# A minibinder on the strands of a DUF1934 protein

The binder covered a surface made mostly of β-strands, where aromatic and aliphatic side chains lay among acidic residues and a few loops. That surface belonged to a DUF1934 domain-containing protein from Fructilactobacillus, and the binder was a three-helix design of 75 residues. The structures and binding effects described here, however plausible, were computed and not measured.

Target sequence: MENEKKYQIIHVTVETKITQDGETETHDFSEEGQLVEINDLMYVRYLEHLDQQETPVTFKITDDKHVRLTRKAANDLMLDFVEGEKTKNHYQTPYGRMEIGALAQKVDVEVEHGAPKGHIFVDYALYSNNEKVGDYQIKLHFSL

Starting binder: RKVVQKKLSEGERKEYIYLLKRAAQLAREMGELKALGEETEELKAKIKELAAALKRIFRMMFQAMIRKKEAQEAQ

Computed backbone of the complex, before any changes:
């Protein structure tokens, strides 16, 4: 059982892109967050401020080609990104649970503990069964 | 500059909830058809409708973030 939690306060910037039906939208935001270490795994956490609510967002870093995004609100979204693999994930809502496939074409993660600073980049597509829902990109940077 | 909080409109929230309900219903109905081992035109239609619903759900989620920022700057 984990008995010790280490964290550092960081500044997180996020740029996301969504491409659906040939149209691309980009937006960015910044939040204060935490770089957390539990059992030698690194987590980047922040509270997203949307619609006057705080939504916990966590990126669990397993290695430089494997990261998991969790966004917990009234709906829970968990996406497991493994470079080159289509993962099976779930979107949980009050009305039911739906399976979501995530194919990460690129995953690039760098973390410099001593600074701290680093980045997470994911280029992926989402699928419902074999139907593409969209193409997405996450660029996250963090530092003091 | 921090992300500025803003509520979704009542109409936007109602559409989002409707889409979530419809998507969940489609997922259940598709699961039932697949369990019966049927590759019917009904199953194919539901698969496409579910994908379209999810496409809109995730688009609305992204647009809510963009609109929140734009509405603040316009005010």
């Amino acid at each position: 059982m984990e008995n010790e939690k280490k964290y550092q306060i960081i500044h997180v910037t996020v740029e996301t892109k969504i491409t659906q039906d040939g149209e691309t939208e980009t937006h960015d935001f910044s939040e204060e967050g935490q770089l957390v270490e539990i059992n030698d795994l690194m987590y980047v956490r922040y509270l997203e401020h949307l619609d006057q609510q705080e939504t916990p967002v966590t990126f669990k870093i397993t290695d430089d080609k494997h990261v998991r995004l969790t966004r917990k609100a009234a709906n829970d979204l968990m996406l497991d990104f493994v470079e080159g693999e289509k993962t099976k994930n779930h979107y949980q809502t009050p009305y039911g649970r739906m399976e979501i496939g995530a194919l990460a074409q690129k995953v690039d993660v760098e973390v410099e503990h001593g600074a701290p600073k680093g980045h997470i980049f994911v280029d992926y597509a989402l699928y419902s069964n074999n139907e593409k829902v969209g193409d997405y990109q996450i660029k996250l940077h963090f530092s003091l | 500059r921090k992300v500025v909080q803003k509520k979704l409109s009542e109409g936007e929230r109602k559409e989002y909830i409707y889409l979530l309900k419809r998507a969940a219903q489609l997922a259940r109905e598709m699961g039932e058809l697949k369990a019966l081992g049927e590759e019917t035109e009904e199953l194919k239609a539901k698969i496409k409708e579910l994908a379209a619903a999810l496409k809109r759900i995730f688009r609305m989620m992204f647009q809510a973030m963009i609109r929140k920022k734009e509405a603040q700057e316009a005010q």

Every edit was made in the binder. Each mutant was built on and compared with the incumbent, meaning the best design up to that point.

## p.Met65Leu

Met65, in helix 3, lay against target Phe29, Glu48 and Leu50. No effect on affinity was expected from p.Met65Leu, and the starting design remained the incumbent. Leucine kept target Leu50 and exchanged the others for His27, apparently an even trade.

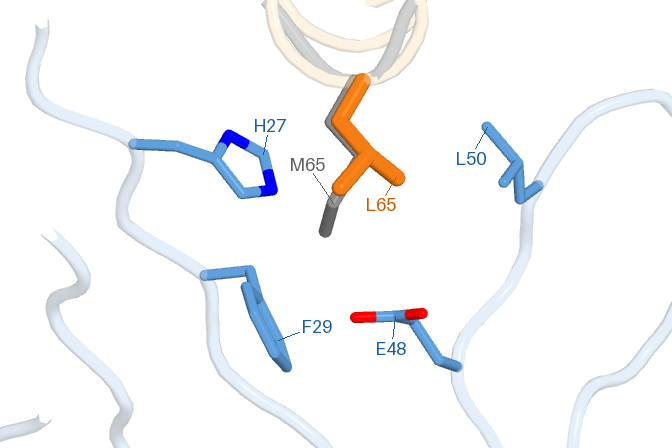
The p.Met65Leu edit, with the old side chain gray, the new one orange, and target His27, Phe29, Glu48 and Leu50 blue. Only one of the repeated predictions is pictured each time, with dashes for its possible hydrogen bonds; the text counts only contacts that most of the models share.

## p.Ile66Val

The neighbouring Ile66 rested on target His27. With p.Ile66Val, binding was expected to stay level with the incumbent. The shorter valine only grazed the histidine, suggesting that little depended on this contact.

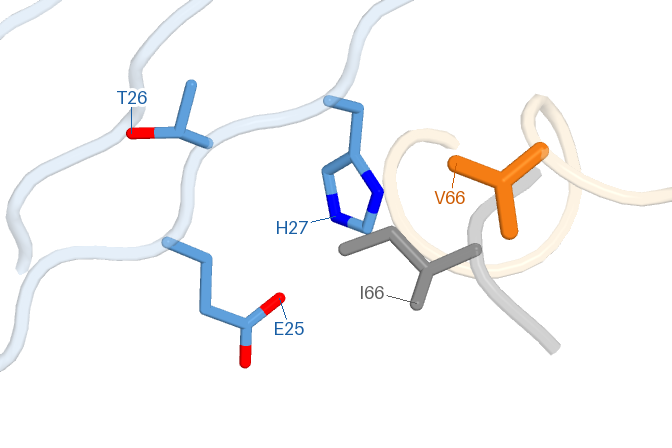
The p.Ile66Val edit beside target Glu25, Thr26 and His27.

## p.Arg13Tyr, p.Lys55Val and p.Ile66Arg

Arg13 in helix 2 paired with target Asp51, and Ile66 met target His27. Lys55 in helix 3 formed a salt bridge with target Asp21, lay against Gln20 and Val133, and hydrogen-bonded to Gln20 through its backbone. Introducing all three edits left predicted affinity about unchanged. Both salt bridges disappeared and Arg66 hardly reached the target, but Val55 kept the backbone bond and packing, which may have mattered more than charge.

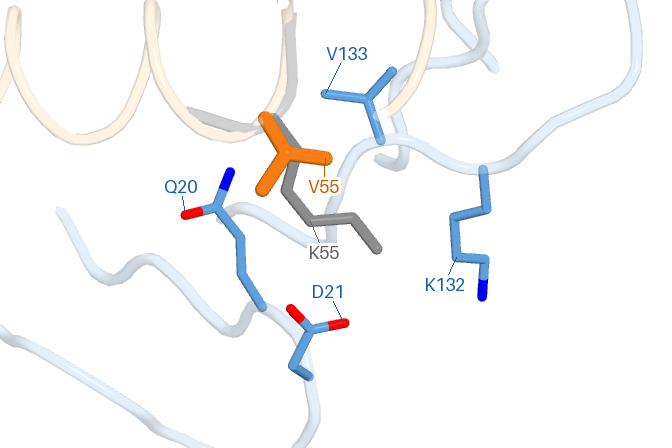
The p.Lys55Val edit with target Gln20, Asp21, Lys132 and Val133.

## p.Met61Glu

Met61, in helix 3, only brushed target Arg71. The predicted effect of p.Met61Glu on affinity was beneficial, and this mutant became the incumbent. Glutamate hydrogen-bonded to target Asn75 and Tyr91. Their amide and hydroxyl groups are good donors for a carboxylate, which probably explained the gain.

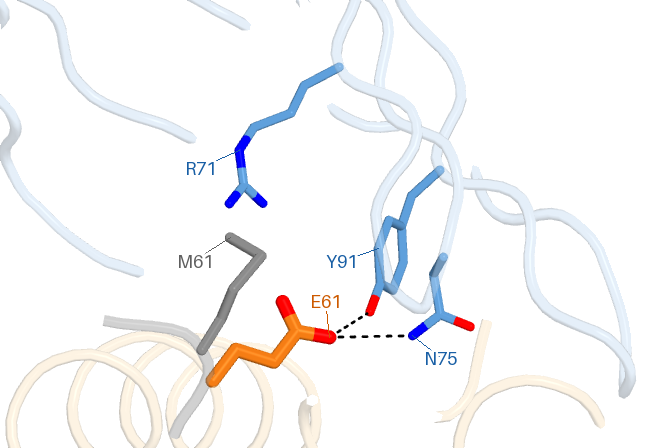
The p.Met61Glu edit among target Arg71, Asn75 and Tyr91.

## p.Ala27Ile, p.Lys55Glu and p.Lys68Ser

Ala27 in helix 2 skimmed target Arg97 and Met98. In helix 3, Lys55 paired with target Asp21, and Lys68 lay on target Leu50 and Asp51. With the three edits, binding was expected to fall far below the incumbent's. The binder shifted, with Ile27 on target Met98, Ser68 on target His49, and Glu55 close to target Glu25. Repulsion between the glutamates was a plausible cause, though no edit was isolated.

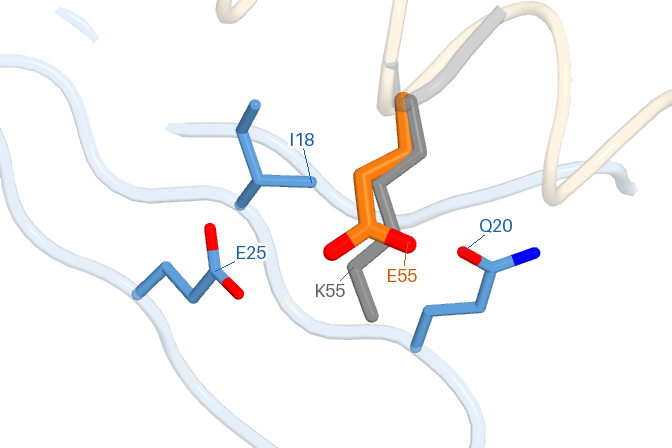
The p.Lys55Glu edit near target Ile18, Gln20 and Glu25, with the old binder laid onto the new pose.

## p.Phe58Asp

Phe58, midway along helix 3, sat among target Tyr91, Ile100, Leu126 and Val133. Introducing p.Phe58Asp greatly decreased predicted affinity. The binder moved, aspartate ended up against target Ile18, and the helix 2 contacts rearranged. A small charged group presumably could neither cover the hydrophobic patch nor tolerate burial there.

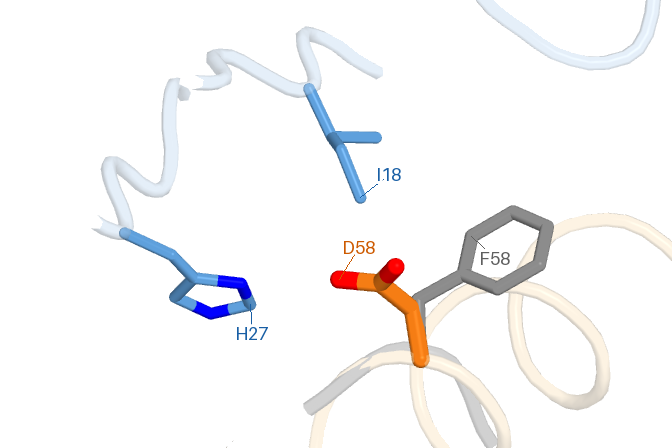
The p.Phe58Asp edit near target Ile18 and His27, with the old binder laid onto the new pose.

## p.Lys21Glu

Lys21, in helix 2, leaned on target Tyr95. No effect on affinity was expected from p.Lys21Glu. Glutamate touched the same tyrosine, so the contact probably relied on the side chain's carbon stem rather than its charge.

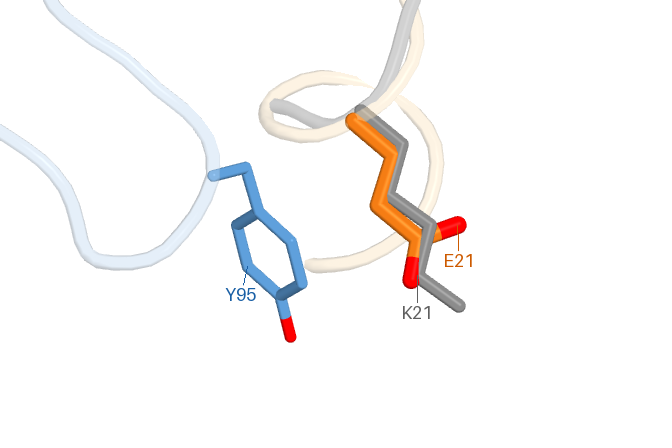
The p.Lys21Glu edit beside target Tyr95.

## p.Lys7Arg, p.Leu54Phe and p.Gln63His

Lys7 in helix 1 paired with target Asp51. In helix 3, Leu54 touched target Tyr91 and Gln63 hydrogen-bonded to target Glu25. With these edits, binding was expected to match the incumbent's. Phe54 spread across target Tyr91, Met98, Ile100, Ser128 and Val133, His63 kept the hydrogen bond, and Arg7 lost the salt bridge. Gains and losses may have cancelled, or the extra packing added little.

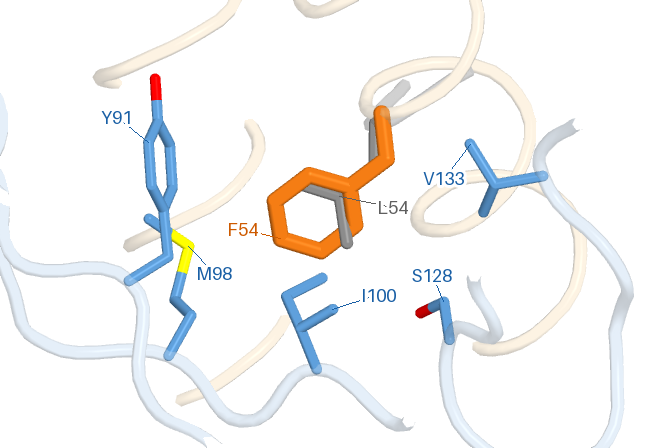
The p.Leu54Phe edit among target Tyr91, Met98, Ile100, Ser128 and Val133.

## p.Lys55Tyr

Lys55 still held target Gln20, Asp21 and Val133. Introducing p.Lys55Tyr sharply decreased predicted affinity. In a shifted pose, tyrosine lay against target Ile18 and hydrogen-bonded to Glu25, while binder Arg28 lost its bond to the backbone of target Tyr95. Since valine had been tolerated alongside other edits, the ring's bulk seemed a likelier cause than the missing charge.

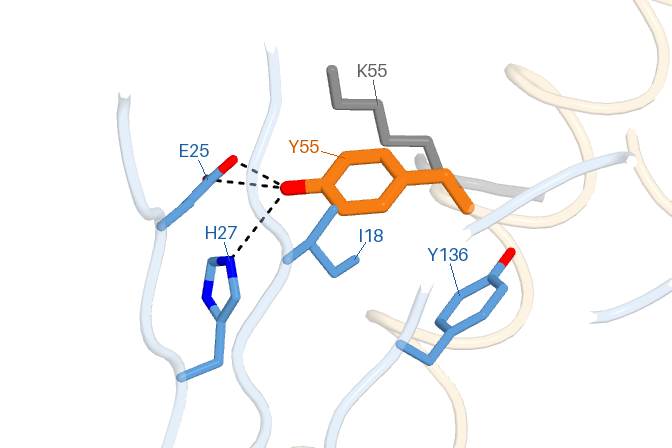
The p.Lys55Tyr edit near target Ile18, Glu25, His27 and Tyr136, with the old binder laid onto the new pose.

## p.Tyr16Gln, p.Ala24Val and p.Ala27Ile

Along helix 2, Tyr16 hydrogen-bonded to target Asn75, Ala24 touched target Tyr95, and Ala27 grazed target Arg97 and Met98. The predicted effect of the three edits was detrimental. Gln16 found no lasting partner, and although Val24 added target Gly96 and Ile27 settled on target Met98, binder Arg28 again lost its bond. The missing tyrosine or crowding by the branched side chains could have been responsible.

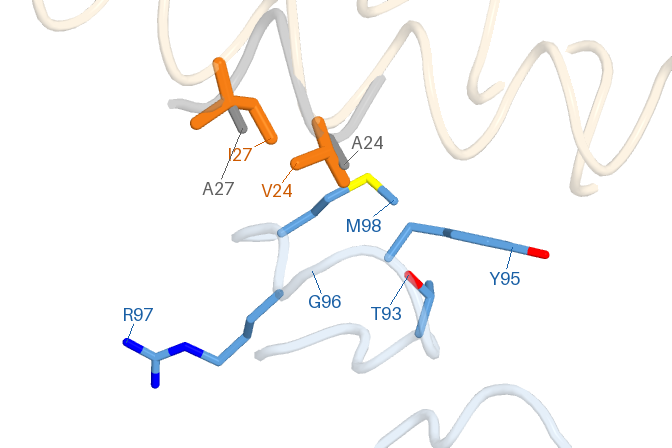
The p.Ala24Val and p.Ala27Ile edits with target Thr93, Tyr95, Gly96, Arg97 and Met98.

## p.Lys34Asn

Lys34, further along helix 2, just reached target Asn129. With p.Lys34Asn, binding was expected to stay level. Asparagine made no persistent contact, but there had probably been little to lose.

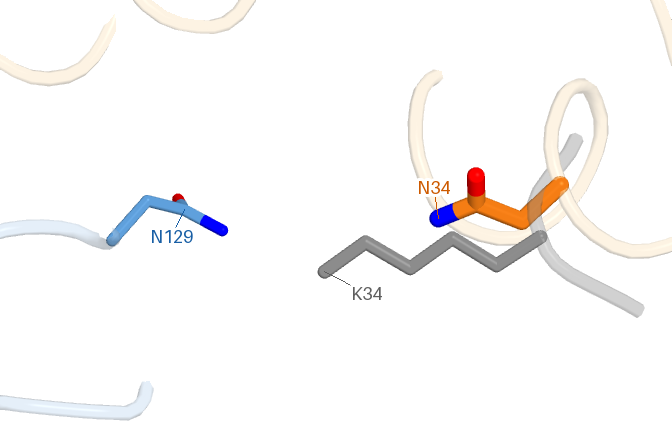
The p.Lys34Asn edit near target Asn129.

## p.Ile17Leu

In the incumbent, Ile17 of helix 2 made only glancing contact with target Tyr95. Introducing p.Ile17Leu left predicted affinity essentially unchanged. Leucine touched it just as lightly, so the position of the branch seemed unimportant.

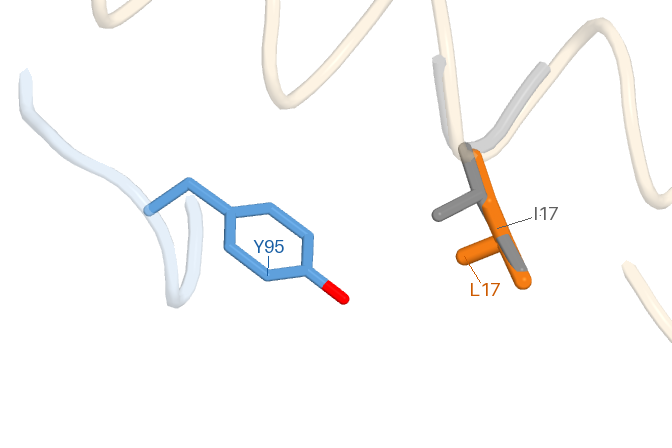
The p.Ile17Leu edit beside target Tyr95.

## p.Arg1Val

Arg1, in the N-terminal loop, lay on target Ala73 and Ala74 and shared a backbone hydrogen bond with the latter. No effect on affinity was expected from p.Arg1Val. Valine had no stable contact, suggesting that this probably mobile terminus contributed little.

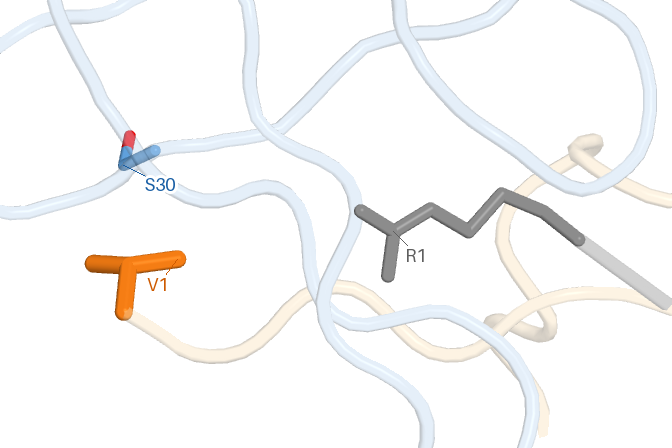
The p.Arg1Val edit and target Ser30, with the old binder laid onto the new pose.

## p.Lys2Ile

Lys2, in the same loop, brushed target Ala74. With p.Lys2Ile, binding was expected to stay level with the incumbent. Isoleucine did not settle on the target, so its hydrophobic surface apparently went unused.

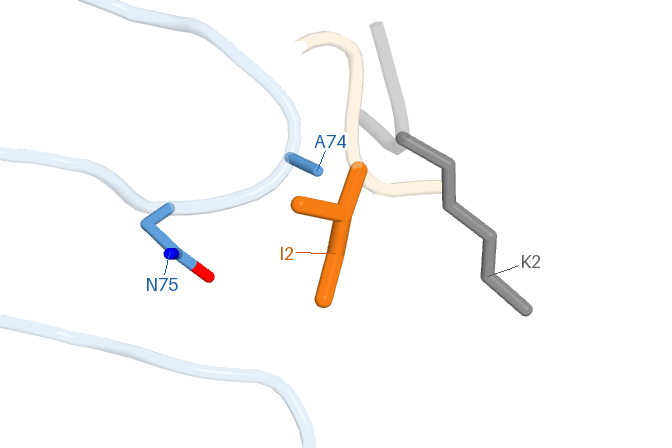
The p.Lys2Ile edit near target Ala74 and Asn75.

## p.Lys2Pro, p.Lys7Tyr and p.Met65Leu

Lys2 grazed target Ala74, Lys7 paired with target Asp51, and Met65 now rested on target His27 and Leu50. Introducing the three edits increased predicted affinity, and all were carried forward. Pro2 sat against target Ala74, Tyr7 hydrogen-bonded to target Asp51, and Leu65 kept target His27. Binder Lys6 took over the salt bridge. Proline may have steadied the terminus, but it was never tested alone.

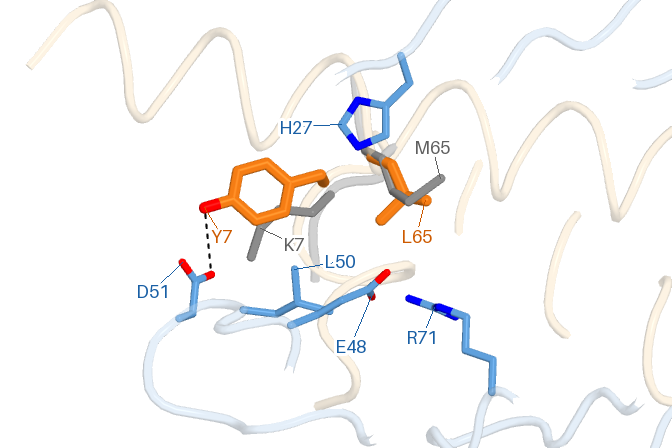
The p.Met65Leu and p.Lys7Tyr edits with target His27, Glu48, Leu50, Asp51 and Arg71.

## p.Phe58Trp

Phe58 still covered target Tyr91, Ile100, Leu126 and Val133. No effect on affinity was expected from p.Phe58Trp, and phenylalanine stayed. Tryptophan met the same residues, suggesting that the patch had room for a larger aromatic but gained nothing from it.

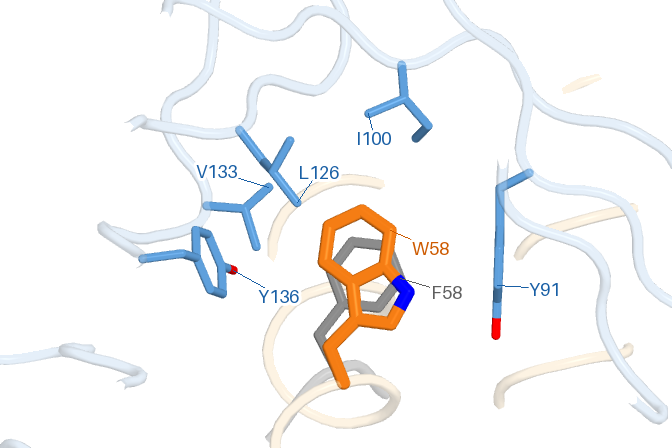
The p.Phe58Trp edit among target Tyr91, Ile100, Leu126, Val133 and Tyr136.

## p.Tyr7Lys

Tyr7 lay against target Asp51 and hydrogen-bonded to it. With lysine restored, binding was expected to stay level, so the incumbent kept tyrosine. Lysine touched the aspartate without that bond, which argued against tyrosine alone explaining the earlier gain.

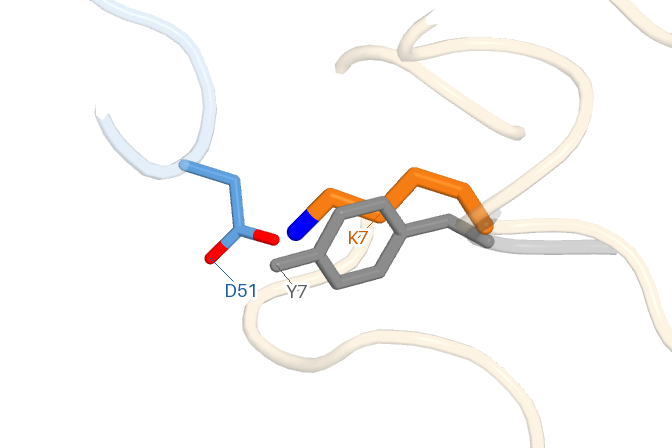
The p.Tyr7Lys edit beside target Asp51.

## p.Arg59Pro, p.Gln63Asn and p.Lys69Tyr

In helix 3, Arg59 lightly touched target Ile18 and Gln20, and Gln63 grazed target Glu25. Lys69 lay on target His27 and held Asp28 by a salt bridge and a bond to its backbone. Introducing the three edits greatly decreased predicted affinity. The binder could not be placed reliably, leaving no contacts to interpret. Proline, which disrupts helices, was the natural suspect, though the other edits could not be excluded.

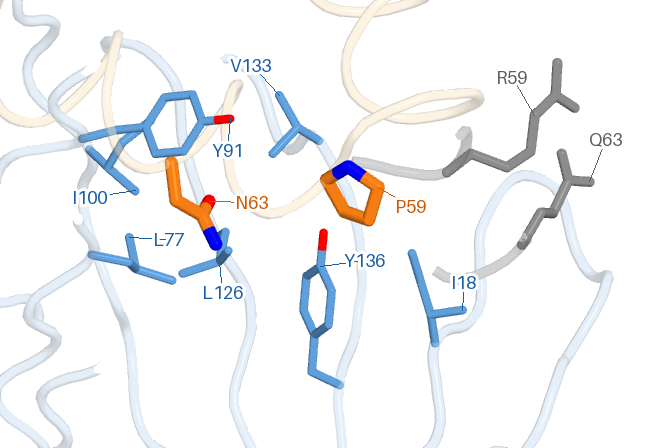
The p.Arg59Pro and p.Gln63Asn edits laid onto the earlier pose, with target residues including Ile18, Tyr91 and Tyr136.

## p.Lys68Ala

Lys68, late in helix 3, rested on target Leu50. The predicted effect of p.Lys68Ala on affinity was beneficial, and the mutant became the incumbent. Alanine kept that contact and binder Leu65 joined it. Binder Arg1 gained a backbone bond to target Gln53, while binder Lys69 let go of target Asp28. A small, helix-favoring residue may have seated better against the leucine.

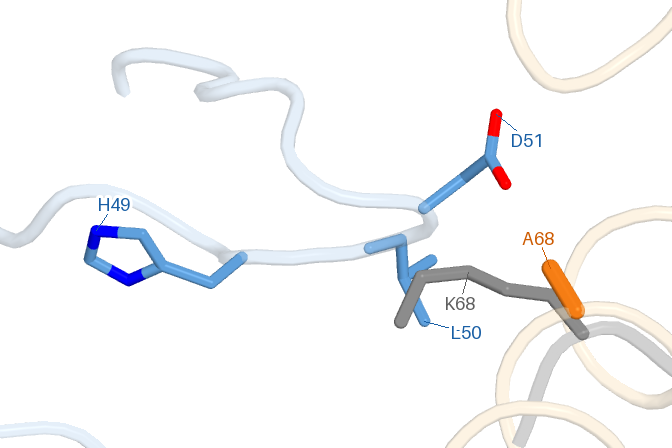
The p.Lys68Ala edit beside target His49, Leu50 and Asp51.

## The design with p.Lys2Pro, p.Lys7Tyr, p.Met61Glu, p.Met65Leu and p.Lys68Ala

This last incumbent was the best overall. Its interface was modelled with confidence, and it was predicted to bind far better than the start.

Final binder: RPVVQKYLSEGERKEYIYLLKRAAQLAREMGELKALGEETEELKAKIKELAAALKRIFRMEFQALIRAKEAQEAQ

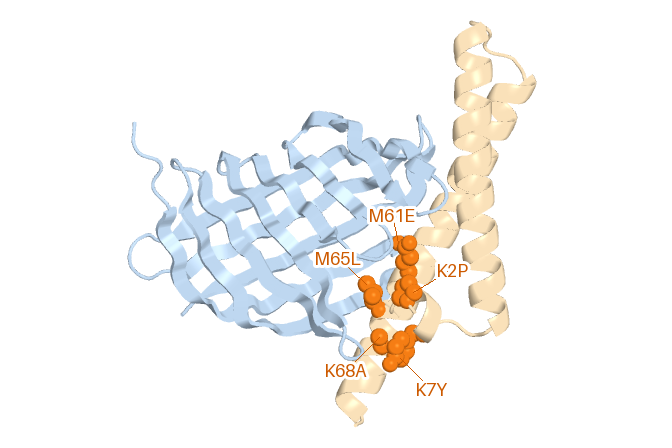
The whole final complex, with the target pale blue, the binder pale orange, and side chains that differ from the start as orange spheres.

## What the target wanted from a binder

The predictions favored an interface carried mainly by helix 3. They called for phenylalanine or tryptophan at binder position 58, over target Tyr91, Ile100, Leu126 and Val133, and for glutamate at 61 to accept hydrogen bonds from target Asn75 and Tyr91. At binder position 55, lysine or apparently valine preserved the fit against target Gln20 and Val133. Near target Leu50, they preferred alanine to lysine at binder position 68 and accepted leucine or methionine at 65.

On helix 2, they favored keeping Tyr16, Ala24 and Ala27 as a set, with Arg28 reaching the backbone of target Tyr95. Single edits at binder positions 1, 2, 7, 17, 21, 34 and 66 made little difference, and Pro2, Tyr7 and Leu65 were only seen to help as a group.

The predictions weighed most clearly against aspartate at binder position 58 and tyrosine at 55. On evidence from combined edits only, they also discouraged glutamate at 55, isoleucine at 27 and proline within helix 3.